The target was a cupin type-2 domain-containing protein from a Rhodospirillaceae bacterium.

Target sequence: MRTRHRLRNPRCHTAPGRFSGRAGRQGVEPVRNEPNVRHIDDVEWETRPGRTDGVRWKLLVDSDRIPSHGFSLGILQFPAGTTLAAHHHGPQEIYWIREGEGELLIAGERQKVRPGSIIYIPENHVHGIANIGSRPLTIMWVFPTDTWAEVEYLFE

Starting binder sequence: MSRRDRGERYQRLRYRYRNAAGEPRAVDVYVVLDSPAPPDELDVELDHPPDTPPEAIARALELAAQVAI

Backbone model:
């Protein structure tokens, strides 16, 4: 059974940047493996249209934004009091904590993370993270995929 | 996935739960990328059995709004 829903902003701060970008081009041989050098300040923040609690991200290396492949990397920022619910996905992942204080759930354990913490998340391992500080929690993330959008998230 | 006619791209998630009988069930969630919806509305397609409880549908929609990475 298929149903279509439009979810309007109970907590959303709509940014002008919606999900935009061309459909991901799967490693077609015309892939442009060109150098790309940018500063994160020159990349726009993105959020999920409609419903967001102020969580925002930047897609820095991602085939939906630049002609890249094999890695997707971005910055994810959680306002105070926000959480990413426990989930898992097929691709392994890296978190690198850049700012703020978090509580990480991984391998059934909870532990505090702080700037400089590096987390390796193996394939299909359940994890979640909460901002436990009063300042934004800023995480760099990496997937071994062409895009973030292709990662299927599994929640229990 | 039968959106070949429309050319829509999706970010996918799956919400798994156990029903009242203890049986495993799922709600498949497709967050529509590049949607023509207004910029303050999230555009979501759900795929689930007809007997899916309303609370599972509500949870799936909540998760769709929260998925950042």
């Amino acid at each position: 059974m298929r149903t279509r829903h439009r979810l309007r902003n109970p907590r959303c701060h709509t940014a002008p940047g919606r999900f935009s970008g061309r459909a991901g081009r799967q490693g077609v041989e015309p892939v442009r493996n060109e150098p790309n050098v940018r500063h994160i300040d020159d990349v726009e923040w993105e959020t999920r249209p409609g419903r967001t609690d102020g969580v925002r991200w930047k897609l820095l290396v991602d085939s939906d934004r630049i002609p890249s492949h094999g890695f997707s990397l971005g910055i994810l920022q959680f306002p105070a009091g926000t959480t990413l619910a426990a989930h898992h996905h097929g691709p392994q992942e890296i978190y690198w904590i850049r700012e703020g204080e978090g509580e990480l759930l991984i391998a059934g354990e909870r532990q505090k993370v702080r700037p400089g913490s590096i987390i390796y998340i193996p394939e299909n391992h359940v994890h979640g993270i909460a901002n436990i500080g009063s300042r934004p929690l800023t995480i760099m993330w990496v997937f071994p995929t062409d895009t973030w959008a292709e990662v299927e998230y599994l929640f229990e | 996935m039968s959106r070949r006619d429309r050319g829509e791209r999706y970010q996918r998630l799956r919400y798994r739960y156990r029903n009242a009988a203890g049986e495993p069930r799922a709600v498949d969630v497709y967050v529509v990328l590049d949607s023509p919806a207004p910029p303050d509305e999230l555009d979501v397609e759900l795929d689930h059995p007809p007997d899916t409880p309303p609370e599972a549908i509500a949870r799936a929609l909540e998760l769709a709004a929260q998925v950042a990475i």

All structures and binding outcomes here are computed predictions, and experiments might show something different.

## Trial 1: position 65

Mutating alanine 65 to arginine, in the binder's helix, was predicted to be advantageous, and it entered the parent sequence. Alanine had only grazed target Arg48 and Arg51, and arginine merely added a brush with Asn9. These faint contacts did not explain the gain.

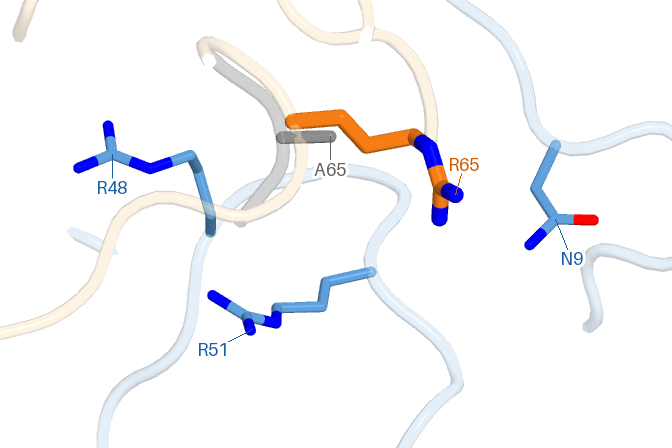
Alanine 65 to arginine near target Asn9, Arg48 and Arg51, with the old side chain gray, the new one orange and target residues blue. Throughout, dashed lines are the polar contacts of just the one model drawn; some don't hold up in repeat predictions, and the text doesn't count them.

## Trial 2: positions 2 and 9

Serine 2 to leucine and arginine 9 to glutamine, both in loops, were together predicted to be damaging and were dropped. Leu2 found no steady partner. Gln9 rested against target Arg22 but lacked the charge for Arg9's salt bridge to target Asp64, a plausible cause of the decline.

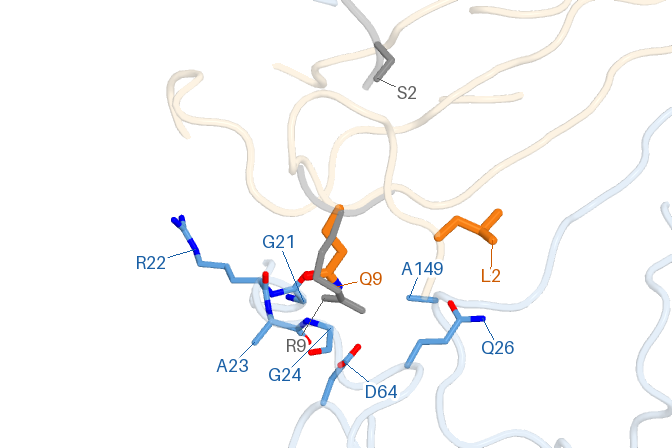
Serine 2 to leucine and arginine 9 to glutamine, with target Arg22 and Asp64.

## Trial 3: positions 42 and 46

Leucine 42 to phenylalanine with leucine 46 to isoleucine was predicted to be severely damaging. The leucines' strand had paired with the target's N-terminal strand, Leu42 packing against target Leu7, Arg48 and Pro49, and Leu46 against His5. The rejected variant could not be placed reliably; either the bulkier ring or the altered branching may have fitted poorly.

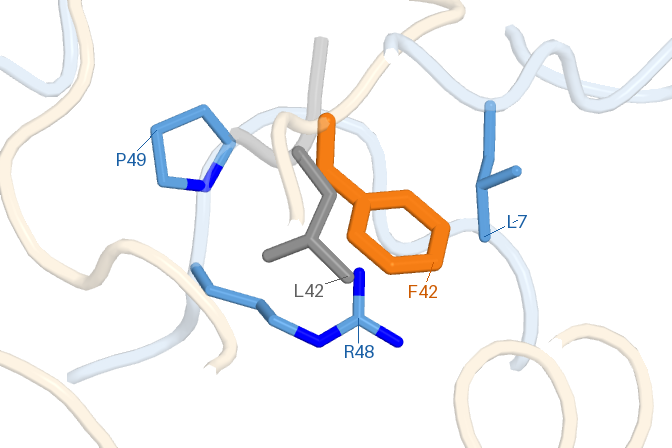
Leucine 42 to phenylalanine beside target Leu7, Arg48 and Pro49.

## Trial 4: position 12

The prediction for arginine 12 to leucine, in the binder's first strand, was severely damaging, so arginine stayed. It had lain against target Glu152 while its backbone hydrogen-bonded to Tyr153. Leucine gave no dependable model of the complex, perhaps because a nonpolar side chain suited this acidic neighbour badly.

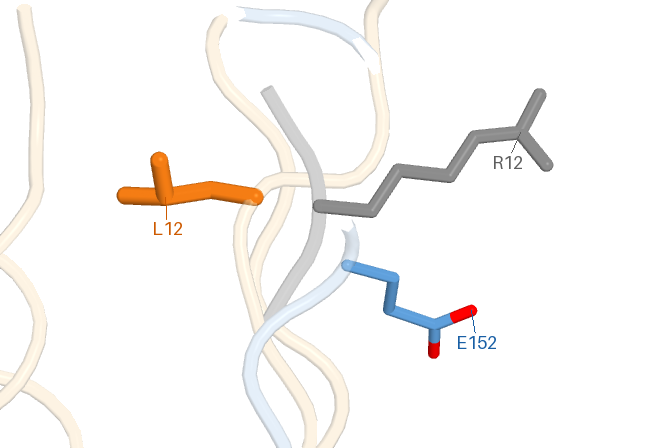
Arginine 12 to leucine beside target Glu152.

## Trial 5: position 37

Alanine 37 to serine, a loop mutation, was predicted to be damaging and was discarded. Alanine had packed against target Arg6, whereas serine hydrogen-bonded to it. An exposed hydrogen bond competes with water and may not have repaid the lost packing.

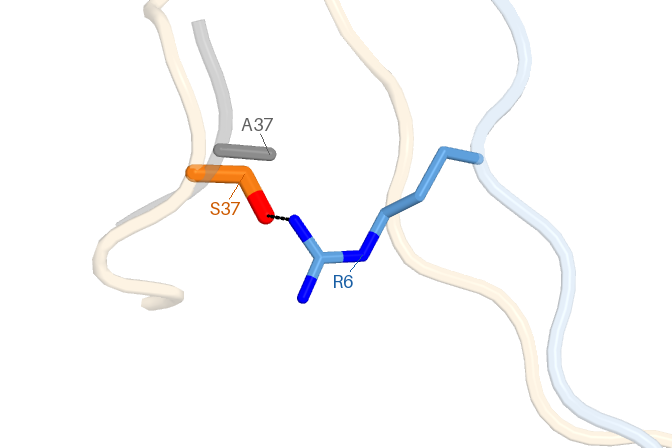
Alanine 37 to serine beside target Arg6.

## Trial 6: positions 16 and 46

Two strand mutations, arginine 16 to isoleucine and leucine 46 to arginine, were predicted to be highly damaging and were not kept. Ile16 preserved backbone pairing with target Phe155 but lost the salt bridge to Glu156. Arg46 gave up both pairing with target Thr3 and packing on His5, and the binder shifted. Either mutation could have been responsible.

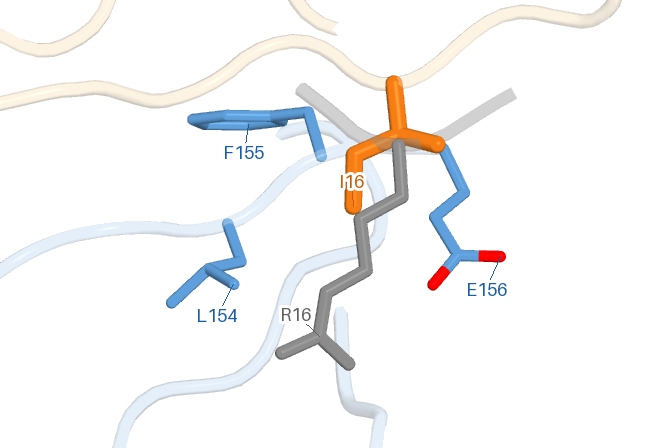
Arginine 16 to isoleucine beside target Leu154, Phe155 and Glu156.

## Trial 7: positions 47 and 69

Aspartate 47 to phenylalanine and C-terminal isoleucine 69 to valine were predicted to be tolerated, without improving on the parent sequence, which stood. On the binder's third strand, Phe47 still packed against target Arg2 but formed no salt bridge. Val69 kept target Trp141 and Trp148 and exchanged Trp57 and Phe143 for Leu76, so its surroundings remained hydrophobic.

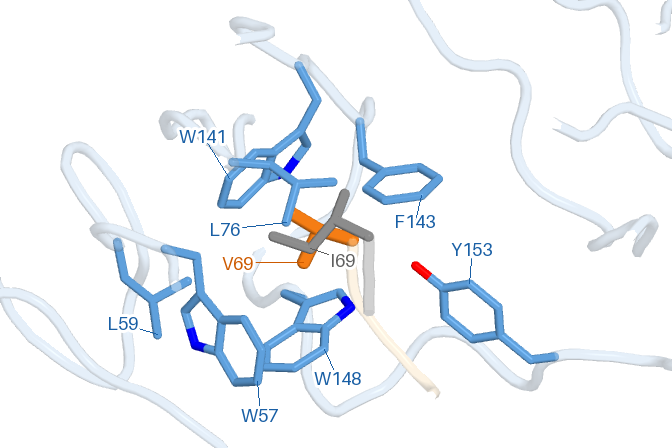
Isoleucine 69 to valine among target Trp57, Leu76, Trp141, Phe143 and Trp148.

## Trial 8: positions 3 and 47

Together, arginine 3 to glutamate and aspartate 47 to glutamate were predicted to be advantageous, and both joined the parent sequence. In the binder's N-terminal loop, Arg3 had sat near the like charge of target Arg2; Glu3 made no lasting contact. Glu47 retained aspartate's packing and salt bridge with Arg2. Relief of repulsion may explain the gain, though neither mutation was tested alone.

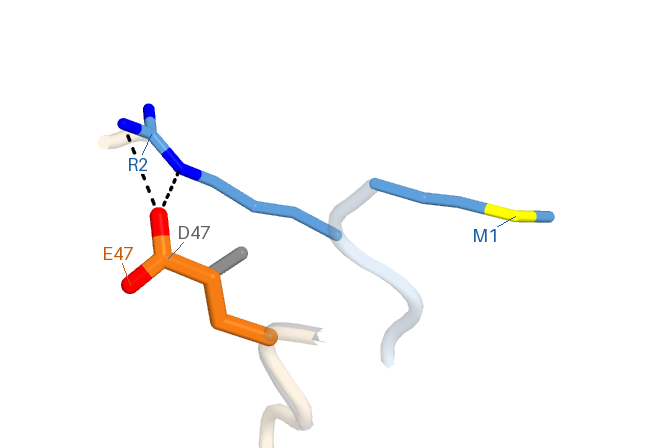
Aspartate 47 to glutamate beside target Met1 and Arg2.

## Trial 9: position 69

Isoleucine 69 to phenylalanine was predicted to be strongly damaging and was set aside. The ring still touched target Trp57 and Trp148 and reached Leu76 and Tyr153, but packing with Trp141 and Phe143 vanished, and the residue's backbone hydrogen bond moved from Tyr95 to Arg48. Phenylalanine was probably too bulky to sit as deeply in the pocket.

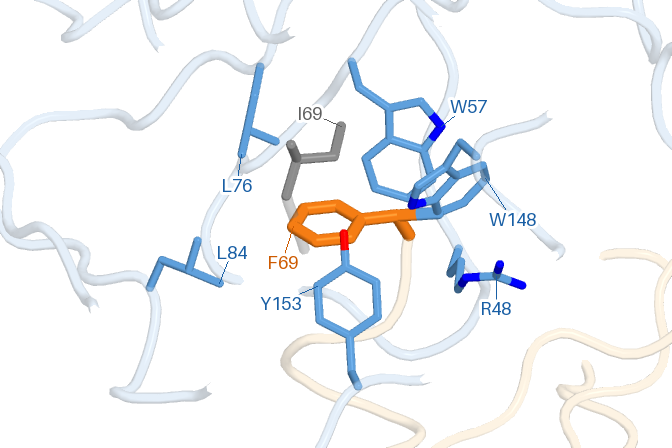
Isoleucine 69 to phenylalanine among target Arg48, Trp57, Leu76, Trp148 and Tyr153, with the old binder overlaid on the new pose.

## Trial 10: position 44

Shortening valine 44 to alanine was predicted to be damaging, and valine remained. Backbone pairing with target His5 survived, but binder Leu42, His48 and Leu61 lost packing with target Pro49, Met1 and His5, respectively. Valine favours strands more than alanine does and may have steadied this edge.

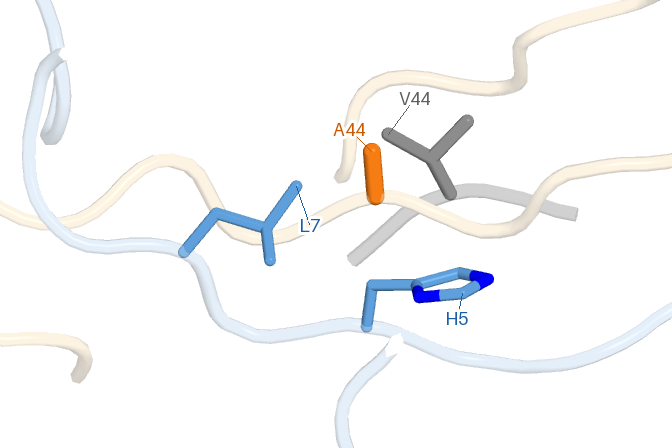
Valine 44 to alanine beside target His5 and Leu7.

## Trial 11: positions 9 and 47

A severely damaging effect was predicted for arginine 9 to glutamate with glutamate 47 to aspartate, and neither was retained. No reliable binding arrangement emerged. Aspartate had already bridged to target Arg2 in earlier parent sequences, so the likelier cause was Glu9, which put a negative charge where arginine had paired with target Asp64.

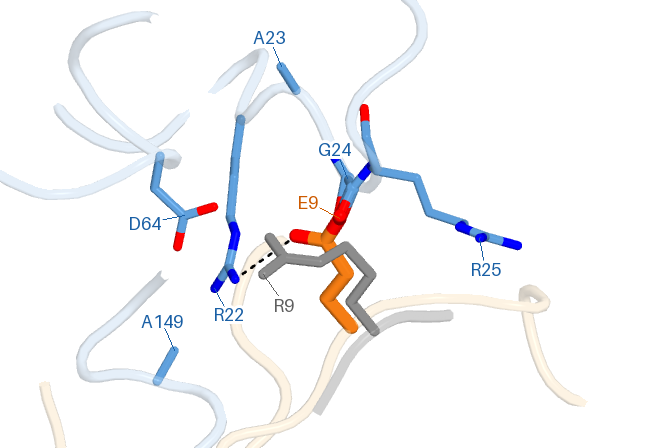
Arginine 9 to glutamate near target Arg22, Arg25 and Asp64.

## Trial 12: position 12

Arginine 12 to leucine, now in the newer parent sequence, was again predicted to be severely damaging and was rejected. Here Arg12 had also formed a salt bridge with target Glu152. Leucine again left the binder's placement uncertain, supporting a need for a long, positive side chain.

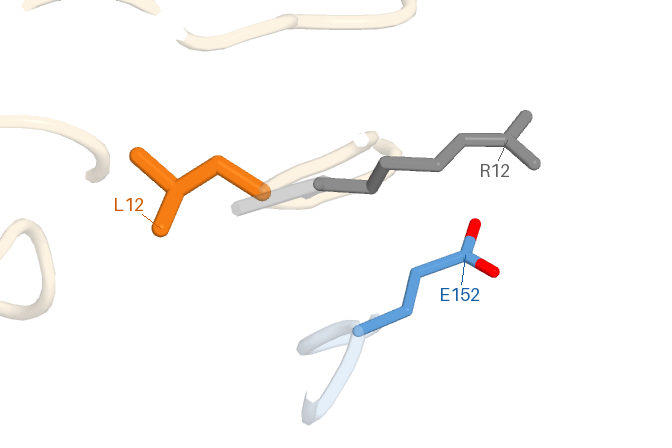
Arginine 12 to leucine next to target Glu152.

## Trial 13: position 67

Valine 67 to proline, in the binder's C-terminal loop, was predicted to be advantageous and was carried forward. Valine had packed against target Arg48, Tyr153 and Phe155; proline instead nestled against Val55, Trp57, Leu76 and Trp148. Binder Arg65 now reached target Leu7, and binder Gln66 hydrogen-bonded to the backbone of target Thr83. Proline's rigid ring may have shaped the tail to fit the pocket.

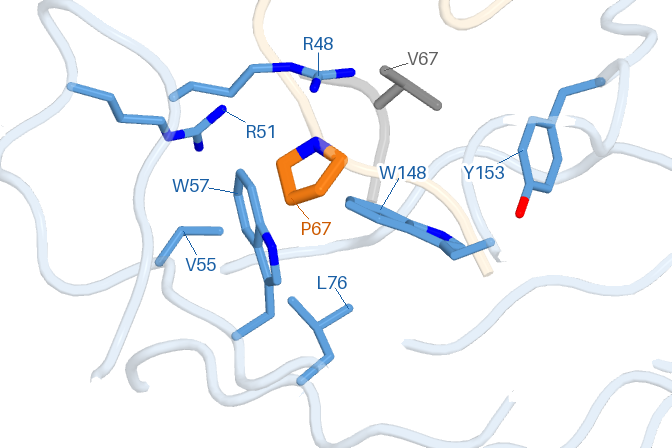
Valine 67 to proline among target Arg48, Val55, Trp57, Leu76, Trp148 and Tyr153.

## Trial 14: position 69

On its own, isoleucine 69 to valine was predicted to be tolerated, leaving the parent sequence unchanged. Valine lost touch with target Ile139 but kept packing against Leu76, Tyr95, Trp141 and Trp148, along with backbone hydrogen bonds to His87, Tyr95 and His127. The smaller branched side chain apparently sufficed.

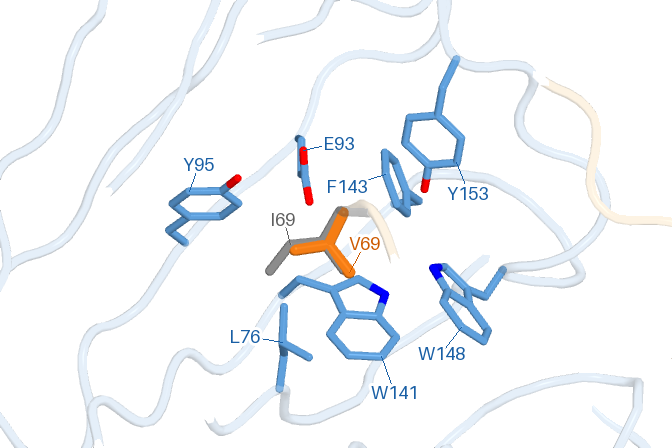
Isoleucine 69 to valine among target Leu76, Tyr95, Trp141 and Trp148.

## Trial 15: position 47

Glutamate 47 to isoleucine was predicted to be tolerated but brought no advantage, so glutamate stayed. Isoleucine packed against target Arg2 without the salt bridge. As with phenylalanine earlier, this suggested that the charge was dispensable here.

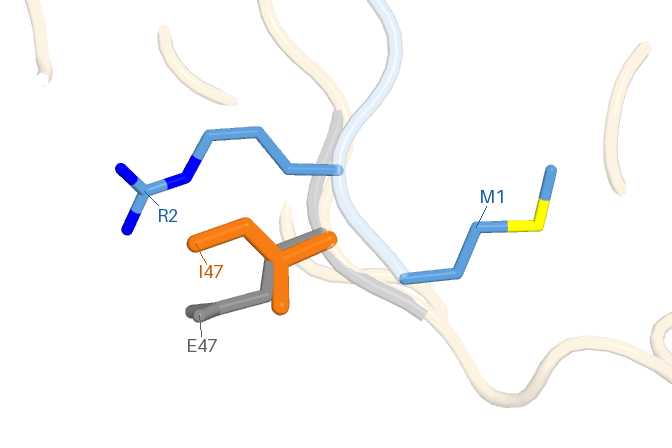
Glutamate 47 to isoleucine beside target Met1 and Arg2.

## Trial 16: positions 41 and 61

Glutamate 41 to glutamine in a loop and leucine 61 to asparagine in the helix were predicted to be tolerated, but were not adopted. The binder shifted, with Gln41 meeting target Arg2 instead of Arg8, and binder Leu42 pairing with Arg2. Polar Asn61 lost leucine's packing on target His5 and Leu7. The new strand pairing may have offset that loss.

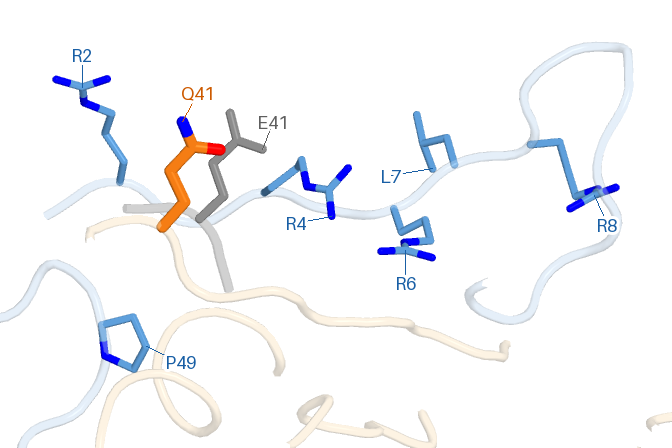
Glutamate 41 to glutamine, with target Arg2, Arg4, Arg6 and Arg8.

## The resulting design

The best design combined arginine 3 to glutamate, aspartate 47 to glutamate, alanine 65 to arginine and valine 67 to proline. It was predicted to bind far better than the start, with a confidently modelled interface.

Final binder sequence: MSERDRGERYQRLRYRYRNAAGEPRAVDVYVVLDSPAPPDELDVELEHPPDTPPEAIARALELARQPAI

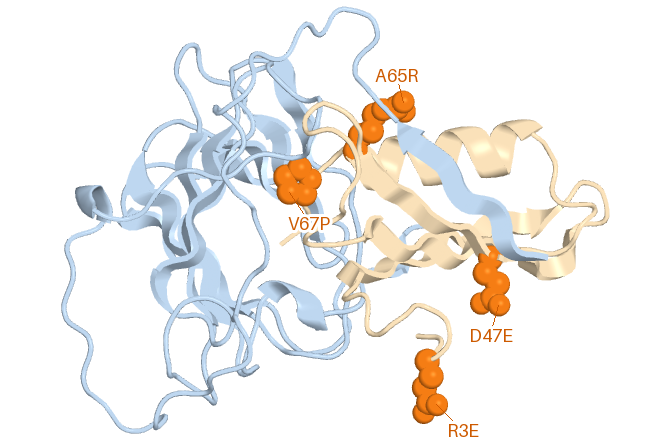
The final complex, with the target pale blue, the binder pale orange and the mutated side chains as orange spheres.

The predictions favored a binder that paired strands with both ends of the target and tucked its tail into the aromatic pocket. Along target Tyr153 to Glu156, they favored binder Arg12 beside Glu152 and, less certainly, Arg16 and Arg9 facing Glu156 and Asp64. Along the target's arginine-rich N-terminal strand, they favored binder Leu42, Val44 and Leu46 amid acidic neighbours, although only valine was tested alone and position 47 also accepted hydrophobic residues. In the pocket, they favored proline at binder position 67 and isoleucine or valine at 69. Changes to avoid were phenylalanine at 69, leucine at 12, alanine at 44, serine at 37 and, probably, loss of the positive charge at 9 or a positive charge at 3.